# Reading a minibinder interface on an autophagy-related protein

The surface this binder covers on its target, a eukaryotic autophagy-related protein, combines an exposed strand edge, a neighbouring helix and nonpolar patches bordered by charges. The 68-residue minibinder meets it with its first and third helices and its tail.

Target: MAKSSFKTEHPLERRQAEAARIREKYPDRIPVIVERAEKTDVPEIDKKKYLVPADLTVGQFVYVVRKRIKLSPEKAIFIFVKNILPPTAAMMSAIYEENKDEDGFLYMTYSGENTFGMMI

Starting binder: EESEEDEEFTPEKYRLMAKIIAQAAREGNYELYRRARRMYEEAVRTGNEELARKVMDMLVDYLTYDED

Modelled complex:
């Protein structure tokens, strides 16, 4: 399981306070942390923190992530939640409610490989 | 670049833009809403994919968040 750099750099109490403030200020947005998997050759994303409209699908958010990492159109990207590839038609709001962290953020990991759960 | 003409702005991409523009309005960010909607409507009306790309980049950036 890949370690979250955001979790490493920020104590739980601060992460909880930030997520709570975000949810209060932006109740229709989902606070998402996007990070690169450790064993992939796709580029690092330049912005890891997102406030995602709740009515986006997973597939729509994957496109947003592709734009930020500036992948060539022919390269595949896979985005995982808790090591599972979520359905592209799922609503981000549903993913958030089922998978939000104890700190109130949703964590997603991207990779060029559909083998995230086999990391060694 | 020329490879970007092969990346068409499909109806799905326009639906994504519309969702983000609507979010800006719901949050009262009327400066972003009016600017993005104006450019979006122009891009759709004229088939201007370069303008559509600029709108998408603006909207994607709006979804990022950085409070230090």
């Amino acid at each position: 399981m890949a370690k979250s750099s955001f979790k490493t750099e920020h104590p739980l109490e601060r992460r909880q306070a930030e997520a709570a403030r975000i949810r209060e200020k932006y109740p229709d947005r989902i606070p998402v942390i996007v990070e690169r998997a450790e064993k992939t050759d796709v580029p690092e994303i330049d912005k890891k923190k997102y406030l995602v409209p709740a009515d986006l699908t997973v597939g729509q958010f994957v496109y947003v992530v592709r734009k930020r990492i500036k992948l060539s159109p022919e390269k595949a990207i896979f985005i995982f939640v808790k090591n599972i590839l979520p359905p592209t038609a799922a609503m981000m709001s549903a993913i958030y409610e089922e998978n939000k962290d104890e700190d109130g953020f949703l964590y997603m990991t991207y990779s060029g490989e559909n083998t995230f759960g086999m990391m060694i | 670049e020329e490879s970007e003409e092969d990346e068409e702005f499909t109806p799905e991409k326009y639906r994504l833009m519309a969702k983000i523009i609507a979010q800006a309005a719901r949050e009262g960010n009327y400066e972003l809403y009016r600017r993005a909607r104006r450019m979006y409507e122009e891009a759709v009306r004229t088939g201007n994919e370069e303008l559509a790309r600029k709108v998408m980049d603006m909207l994607v950036d709006y979804l990022t968040y950085d409070e230090d």

Every structure and verdict on binding here comes from computation, not measurement. Each step alters the working design, the best so far, and is carried forward only where stated. Residues belong to the binder unless marked as the target's.

## L to Y at position 16, D to E at 57, L to Y at 63

Problem: First-helix L16 touches target L56, Q60 and Y63. In the third helix, D57 pairs with target K67, while L63 rests on target P53 and V64 and hydrogen-bonds, backbone to backbone, with target L51. Is there room for larger residues?

Solution: Predicted affinity falls sharply, and no reliable pose emerges. Either tyrosine may crowd the interface.

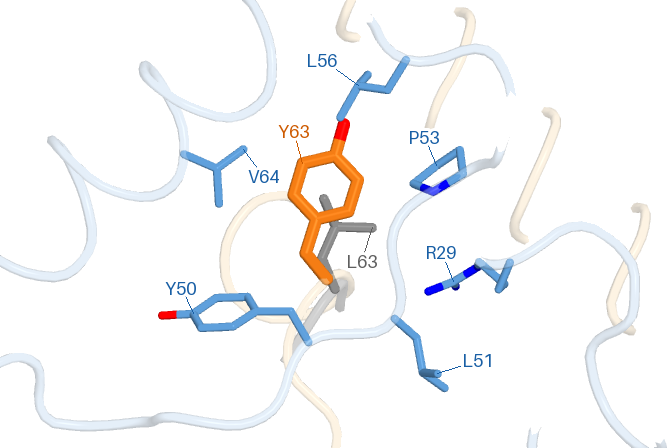
L to Y at position 63 near target L51, P53 and V64, with the old side chain gray, the new orange and target residues blue. Here and below, any dashes link polar atoms that lie close in one sampled model; the text counts only contacts that most of the models share.

## E to K at position 12, K to D at 19, T to A at 64

Problem: In the first helix, E12 grazes target Q60, and K19 hydrogen-bonds to target Q60 and the target D55 backbone. Tail residue T64 touches target K47, Y50 and R68. What follows from reversing charges and trimming threonine?

Solution: The variant scores far below the working design. K12 makes no lasting contact, D19 loses lysine's hydrogen bonds, and A64 loses target R68. Placing an acid near target D55 plausibly hurts.

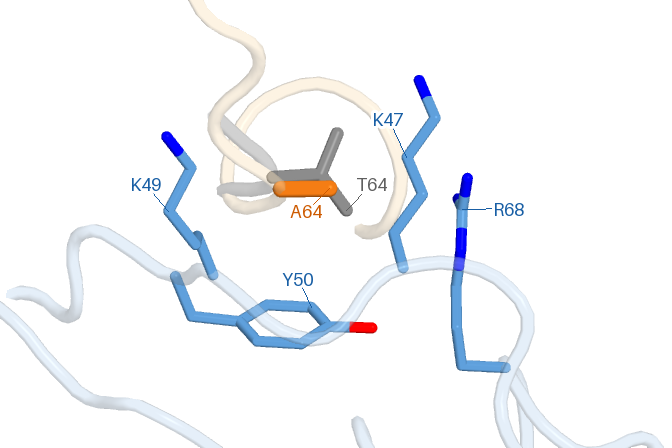
T to A at position 64 beside target K47, Y50 and R68.

## E to N at position 4, E to D at 12, T to A at 64

Problem: E4, in the opening loop, has no steady partner, E12 skims target Q60, and T64 reaches target R68. Do smaller residues serve?

Solution: The prediction is about level. D12 hydrogen-bonds to target Q60. A64 again loses target R68, suggesting that the charge reversals caused the previous drop.

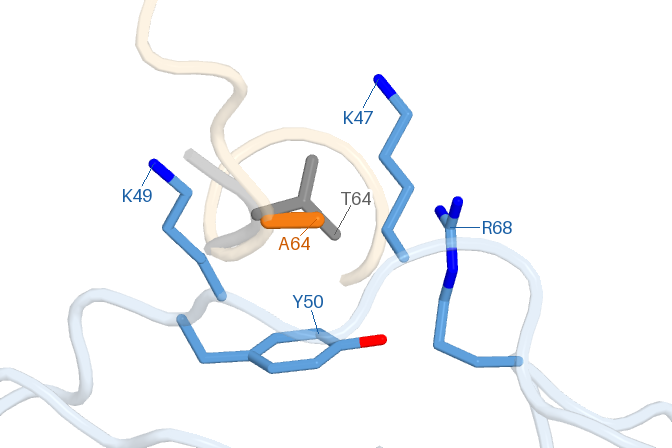
T to A at position 64 with target K47, Y50 and R68.

## E to V at position 7, L to A at 16, K to R at 54

Problem: Loop residue E7 brushes target Y63, third-helix K54 has no partner, and L16 covers target L56, Q60 and Y63. Is the leucine needed?

Solution: The score hardly moves. A16 keeps only target Q60, while E12 and M56 gain contacts that may compensate.

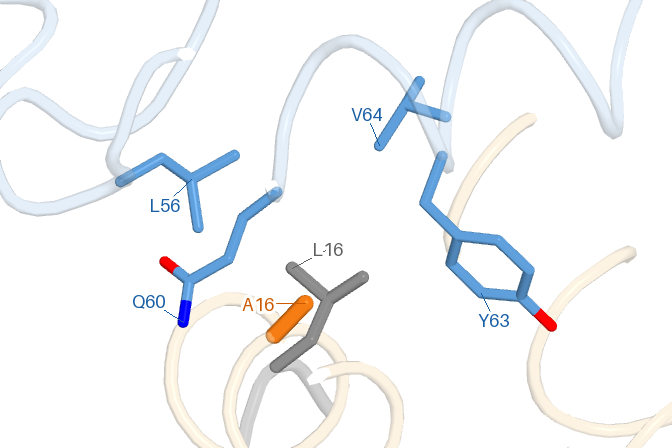
L to A at position 16 facing target L56, Q60 and Y63.

## L to M at position 63, D to E at 66, E to L at 67

Problem: L63 sits on target P53 and V64. In the tail, D66 pairs with target K47 and E67 grazes target K49. What do these substitutions bring?

Solution: The variant is inferior by the score. Yet E66 keeps the salt bridge, L67 meets target E18, and M63 adds target V52 and F61. Contacts alone do not explain the loss.

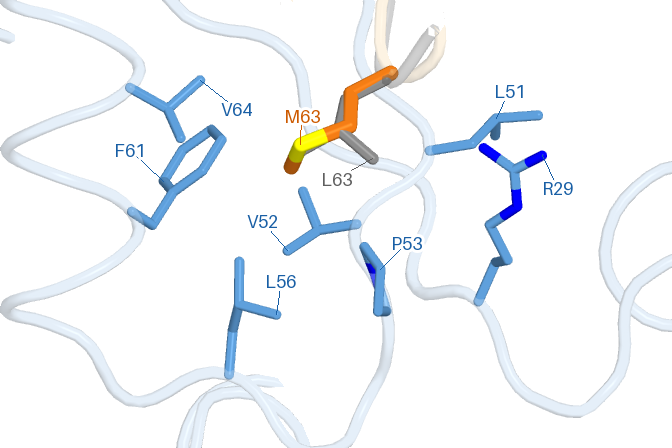
L to M at position 63 among target V52, P53, F61 and V64.

## D to M at position 57, V to I at 60, D to S at 61

Problem: D57 and D61 pair with target K67 and R68, while V60 lies between them against target V64. How much do these salt bridges matter?

Solution: Predicted affinity holds about steady. Both bridges vanish, but M57 leans on target K67 and I60 keeps valine's partners. Nonpolar packing may substitute for charge pairing.

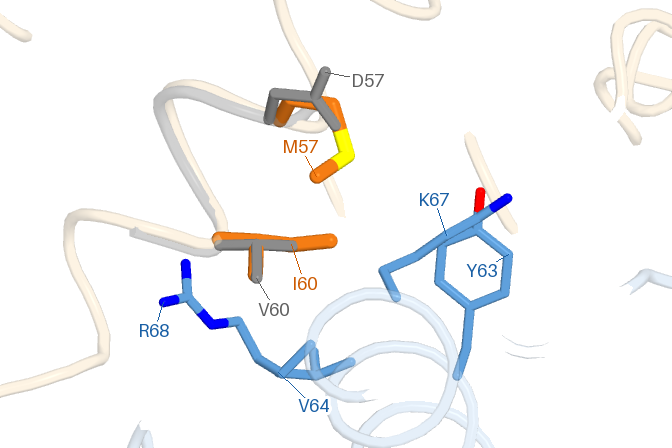
V to I at position 60 and D to M at 57 beside target V64, K67 and R68.

## F to I at position 9, K to M at 13, A to Y at 25

Problem: Loop residue F9 and first-helix A25 lack partners, while K13 lies against target Y63. Does its charge count?

Solution: The designs roughly tie in the prediction. I9 and Y25 remain unengaged. M13 keeps the contact, which probably depends on the carbon chain.

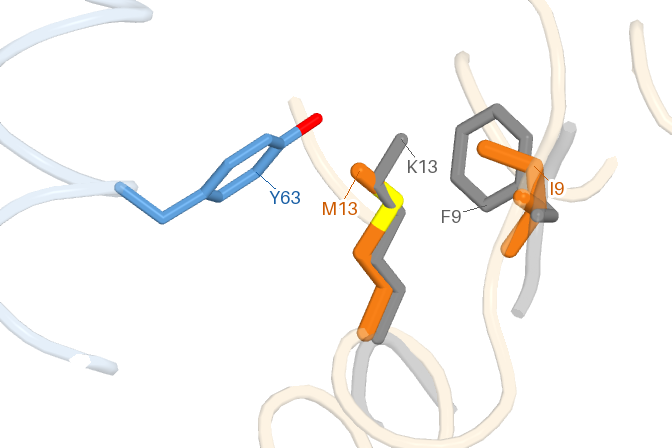
K to M at position 13 and F to I at 9, with target Y63.

## L to A at position 16, E to D at 27, M to F at 56

Problem: L16 touches target L56, Q60 and Y63, first-helix E27 meets target Y26 and pairs with target R29, and third-helix M56 touches target Y63. How does this redistribution of bulk fare?

Solution: It comes out ahead in the prediction and becomes the working design. A16 retains target Q60, D27 keeps the bridge despite nearing target D28, and F56 spans target Y63 and K67. The ring may improve packing, though no substitution is isolated.

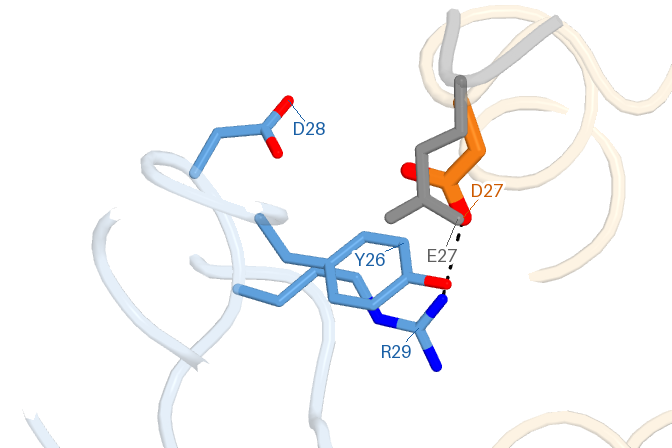
E to D at position 27 near target Y26, D28 and R29.

## E to I at position 7, D to E at 27, L to F at 63

Problem: E7 now pairs with target R66, D27 pairs with target R29, and L63 rests on target P53 and V64. What happens with these replacements?

Solution: The variant lands far behind in the prediction. I7 disengages and E27 keeps its bridge. F63 adds target V52, L56 and F61, but Q23 and R26 lose target D28. The ring may displace the first helix.

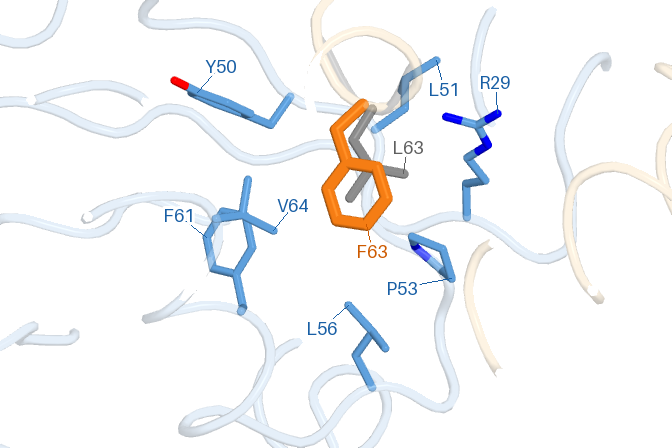
L to F at position 63 among target P53, L56, F61 and V64.

## E to D at position 12, E to P at 67, D to Q at 68

Problem: E12 now hydrogen-bonds to target Q60, E67 pairs with target R21, and D68 is free. Does shortening one acid and removing the others help?

Solution: Predicted affinity rises, and this becomes the working design. D12 hydrogen-bonds to target Q60 and Y63, while P67 and Q68 have no steady partners. Aspartate came with a tie earlier, so the new context or the tail substitutions may contribute.

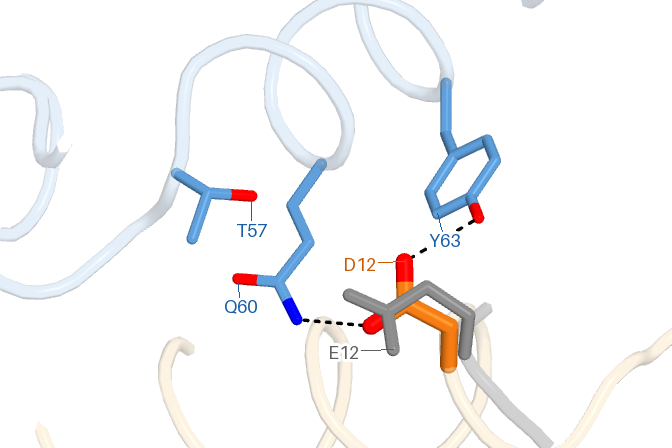
E to D at position 12 beside target T57, Q60 and Y63.

## D to L at position 12, R to N at 26, L to W at 63

Problem: D12 bonds to target Q60 and Y63, first-helix R26 pairs with target D28 and D55, and L63 covers target P53 and V64. Can hydrophobic bulk replace charge?

Solution: The variant is far inferior by the score, with no dependable pose. Lost polar partners and an oversized tryptophan are both plausible causes.

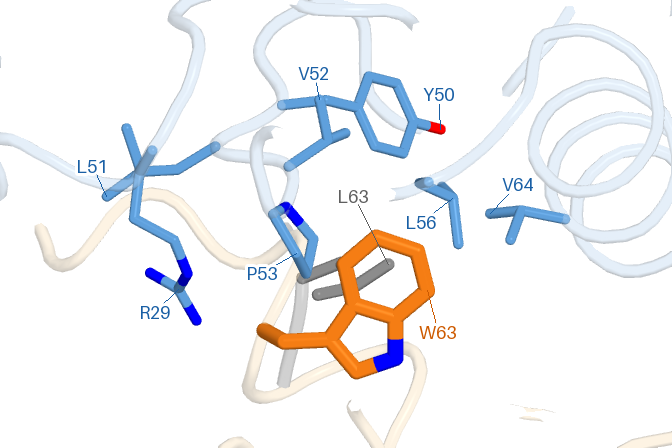
L to W at position 63 near target L51, P53 and V64.

## E to N at position 4, E to V at 7, R to H at 53

Problem: E4 and E7 currently lack steady partners, and third-helix R53 just reaches target K67. Does the periphery matter?

Solution: The score is essentially unchanged. N4 touches target P73 and H53 hydrogen-bonds to target K67, contacts perhaps too exposed to add much.

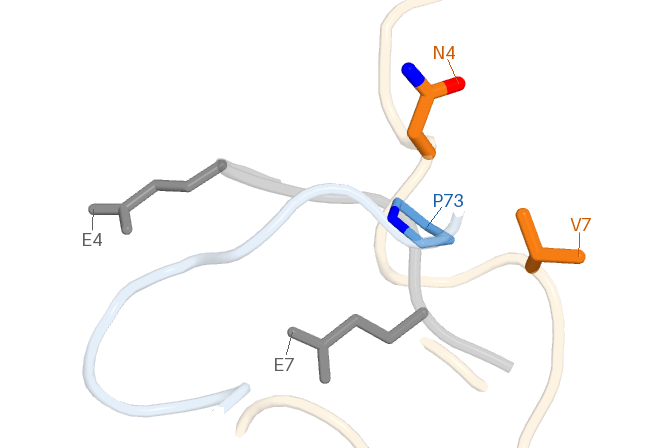
E to N at position 4 and E to V at 7, with target P73 and the old binder laid onto the new pose.

## E to N at position 4, D to N at 57, T to A at 64

Problem: E4 is free, D57 pairs with target K67, and T64 touches target K47, Y50 and R68. Will neutral replacements do?

Solution: Predicted affinity stays similar. A64 loses target R68, and N57 hydrogen-bonds to target K67, again suggesting that this acid is optional.

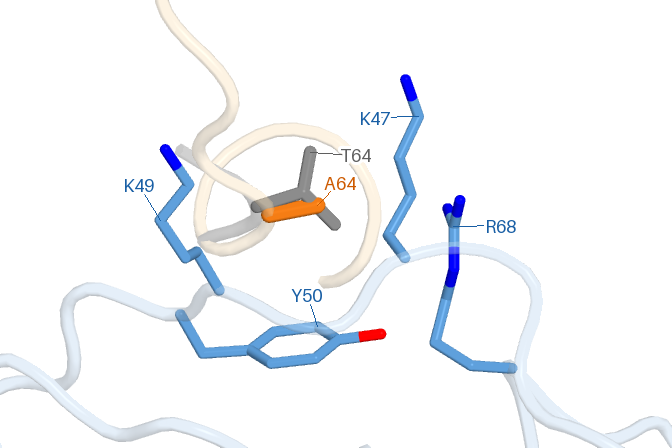
T to A at position 64 near target K47, Y50 and R68.

## A to E at position 16, Q to M at 23, L to F at 63

Problem: A16 touches target Q60. First-helix Q23 bonds to target D28 and, like L63, contacts target P53. Can these positions grow or change polarity?

Solution: Predicted affinity drops steeply, and no trustworthy pose appears. Phenylalanine is again suspect, though burying E16 or losing glutamine's bond could also hurt.

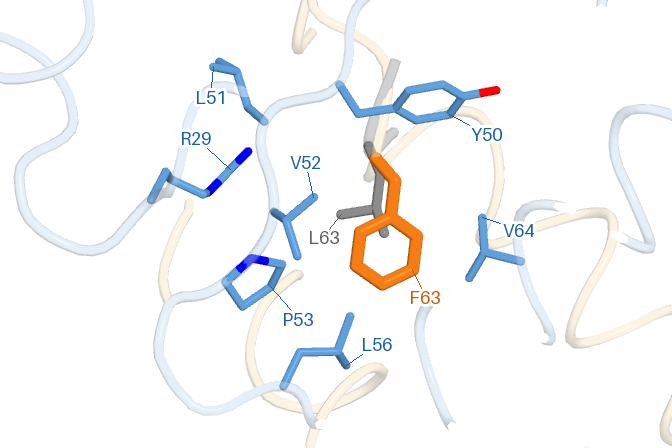
L to F at position 63 beside target L51, P53 and V64.

## E to Q at position 4, K to Y at 19, L to M at 63

Problem: E4 is unengaged, K19 bonds to target D55 and Q60, and L63 lies on target P53 and V64. How do the newcomers compare?

Solution: They score below the working design. Y19 touches target D55 and L56 without hydrogen bonds, and M63 again reaches target V52 and F61. Either the lost bonds or methionine's fit could be responsible.

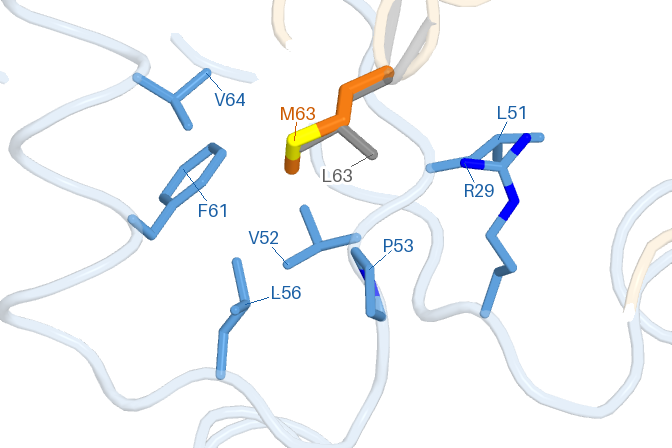
L to M at position 63 with target V52, P53, F61 and V64.

## R to Y at position 15, F to W at 56, L to I at 63

Problem: First-helix R15 skims target Q60, F56 covers target Y63, V64 and K67, and L63 touches target P53 and V64. Are these shapes interchangeable?

Solution: The prediction shows little difference. W56 keeps the same partners. I63 loses target P53 but retains the backbone bond, and its leucine-like size probably suits the space.

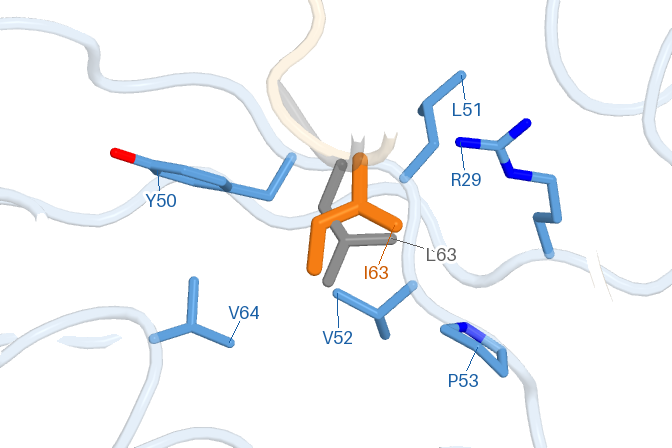
L to I at position 63 near target L51, P53 and V64.

## D to Y at position 6, K to N at 13, D to W at 61

Problem: Loop residue D6 grazes target P73, K13 leans on target Y63, and D61 pairs with target R68. What do rings and a shorter chain do?

Solution: The variant comes out far behind in the prediction, without a credible pose. Serine was tolerated at 61, so tryptophan's bulk is a likelier cause than the missing charge, though the other substitutions may contribute.

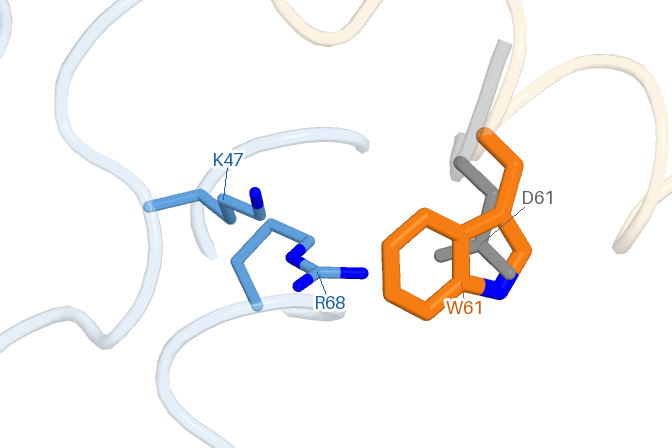
D to W at position 61 beside target K47 and R68.

## What this target wants

The best design scores above the start and has a confidently modelled interface. It carries D12, A16, D27, F56, P67 and Q68.

Final binder: EESEEDEEFTPDKYRAMAKIIAQAARDGNYELYRRARRMYEEAVRTGNEELARKVFDMLVDYLTYDPQ

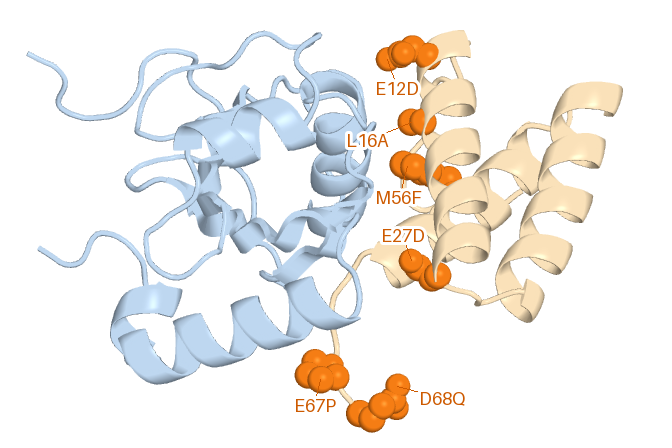
The final complex, with target pale blue, binder pale orange and side chains that differ from the start as orange spheres.

The predictions favor a compact, branched hydrophobe at binder position 63, either leucine or isoleucine. Avoid methionine and aromatics there: every variant carrying one scores lower, although always alongside other substitutions. Preserve the backbone bonds from L63 and Y65 to target L51 and K49, and the Y65 ring against target I22.

Along the target helix, the predictions favor an aromatic at binder position 56, valine or isoleucine at 60, aspartate at 12, alanine at 16 and a long chain at 13. Keep K19, Q23 and R26 facing target D55 and D28, and an acid at 27 for target R29.

Binder positions 57 and 64 and much of the opening loop appear forgiving. Be wary of tryptophan at 61 and charge reversals at 12 and 19. In these models, more contacts do not reliably mean a better fit.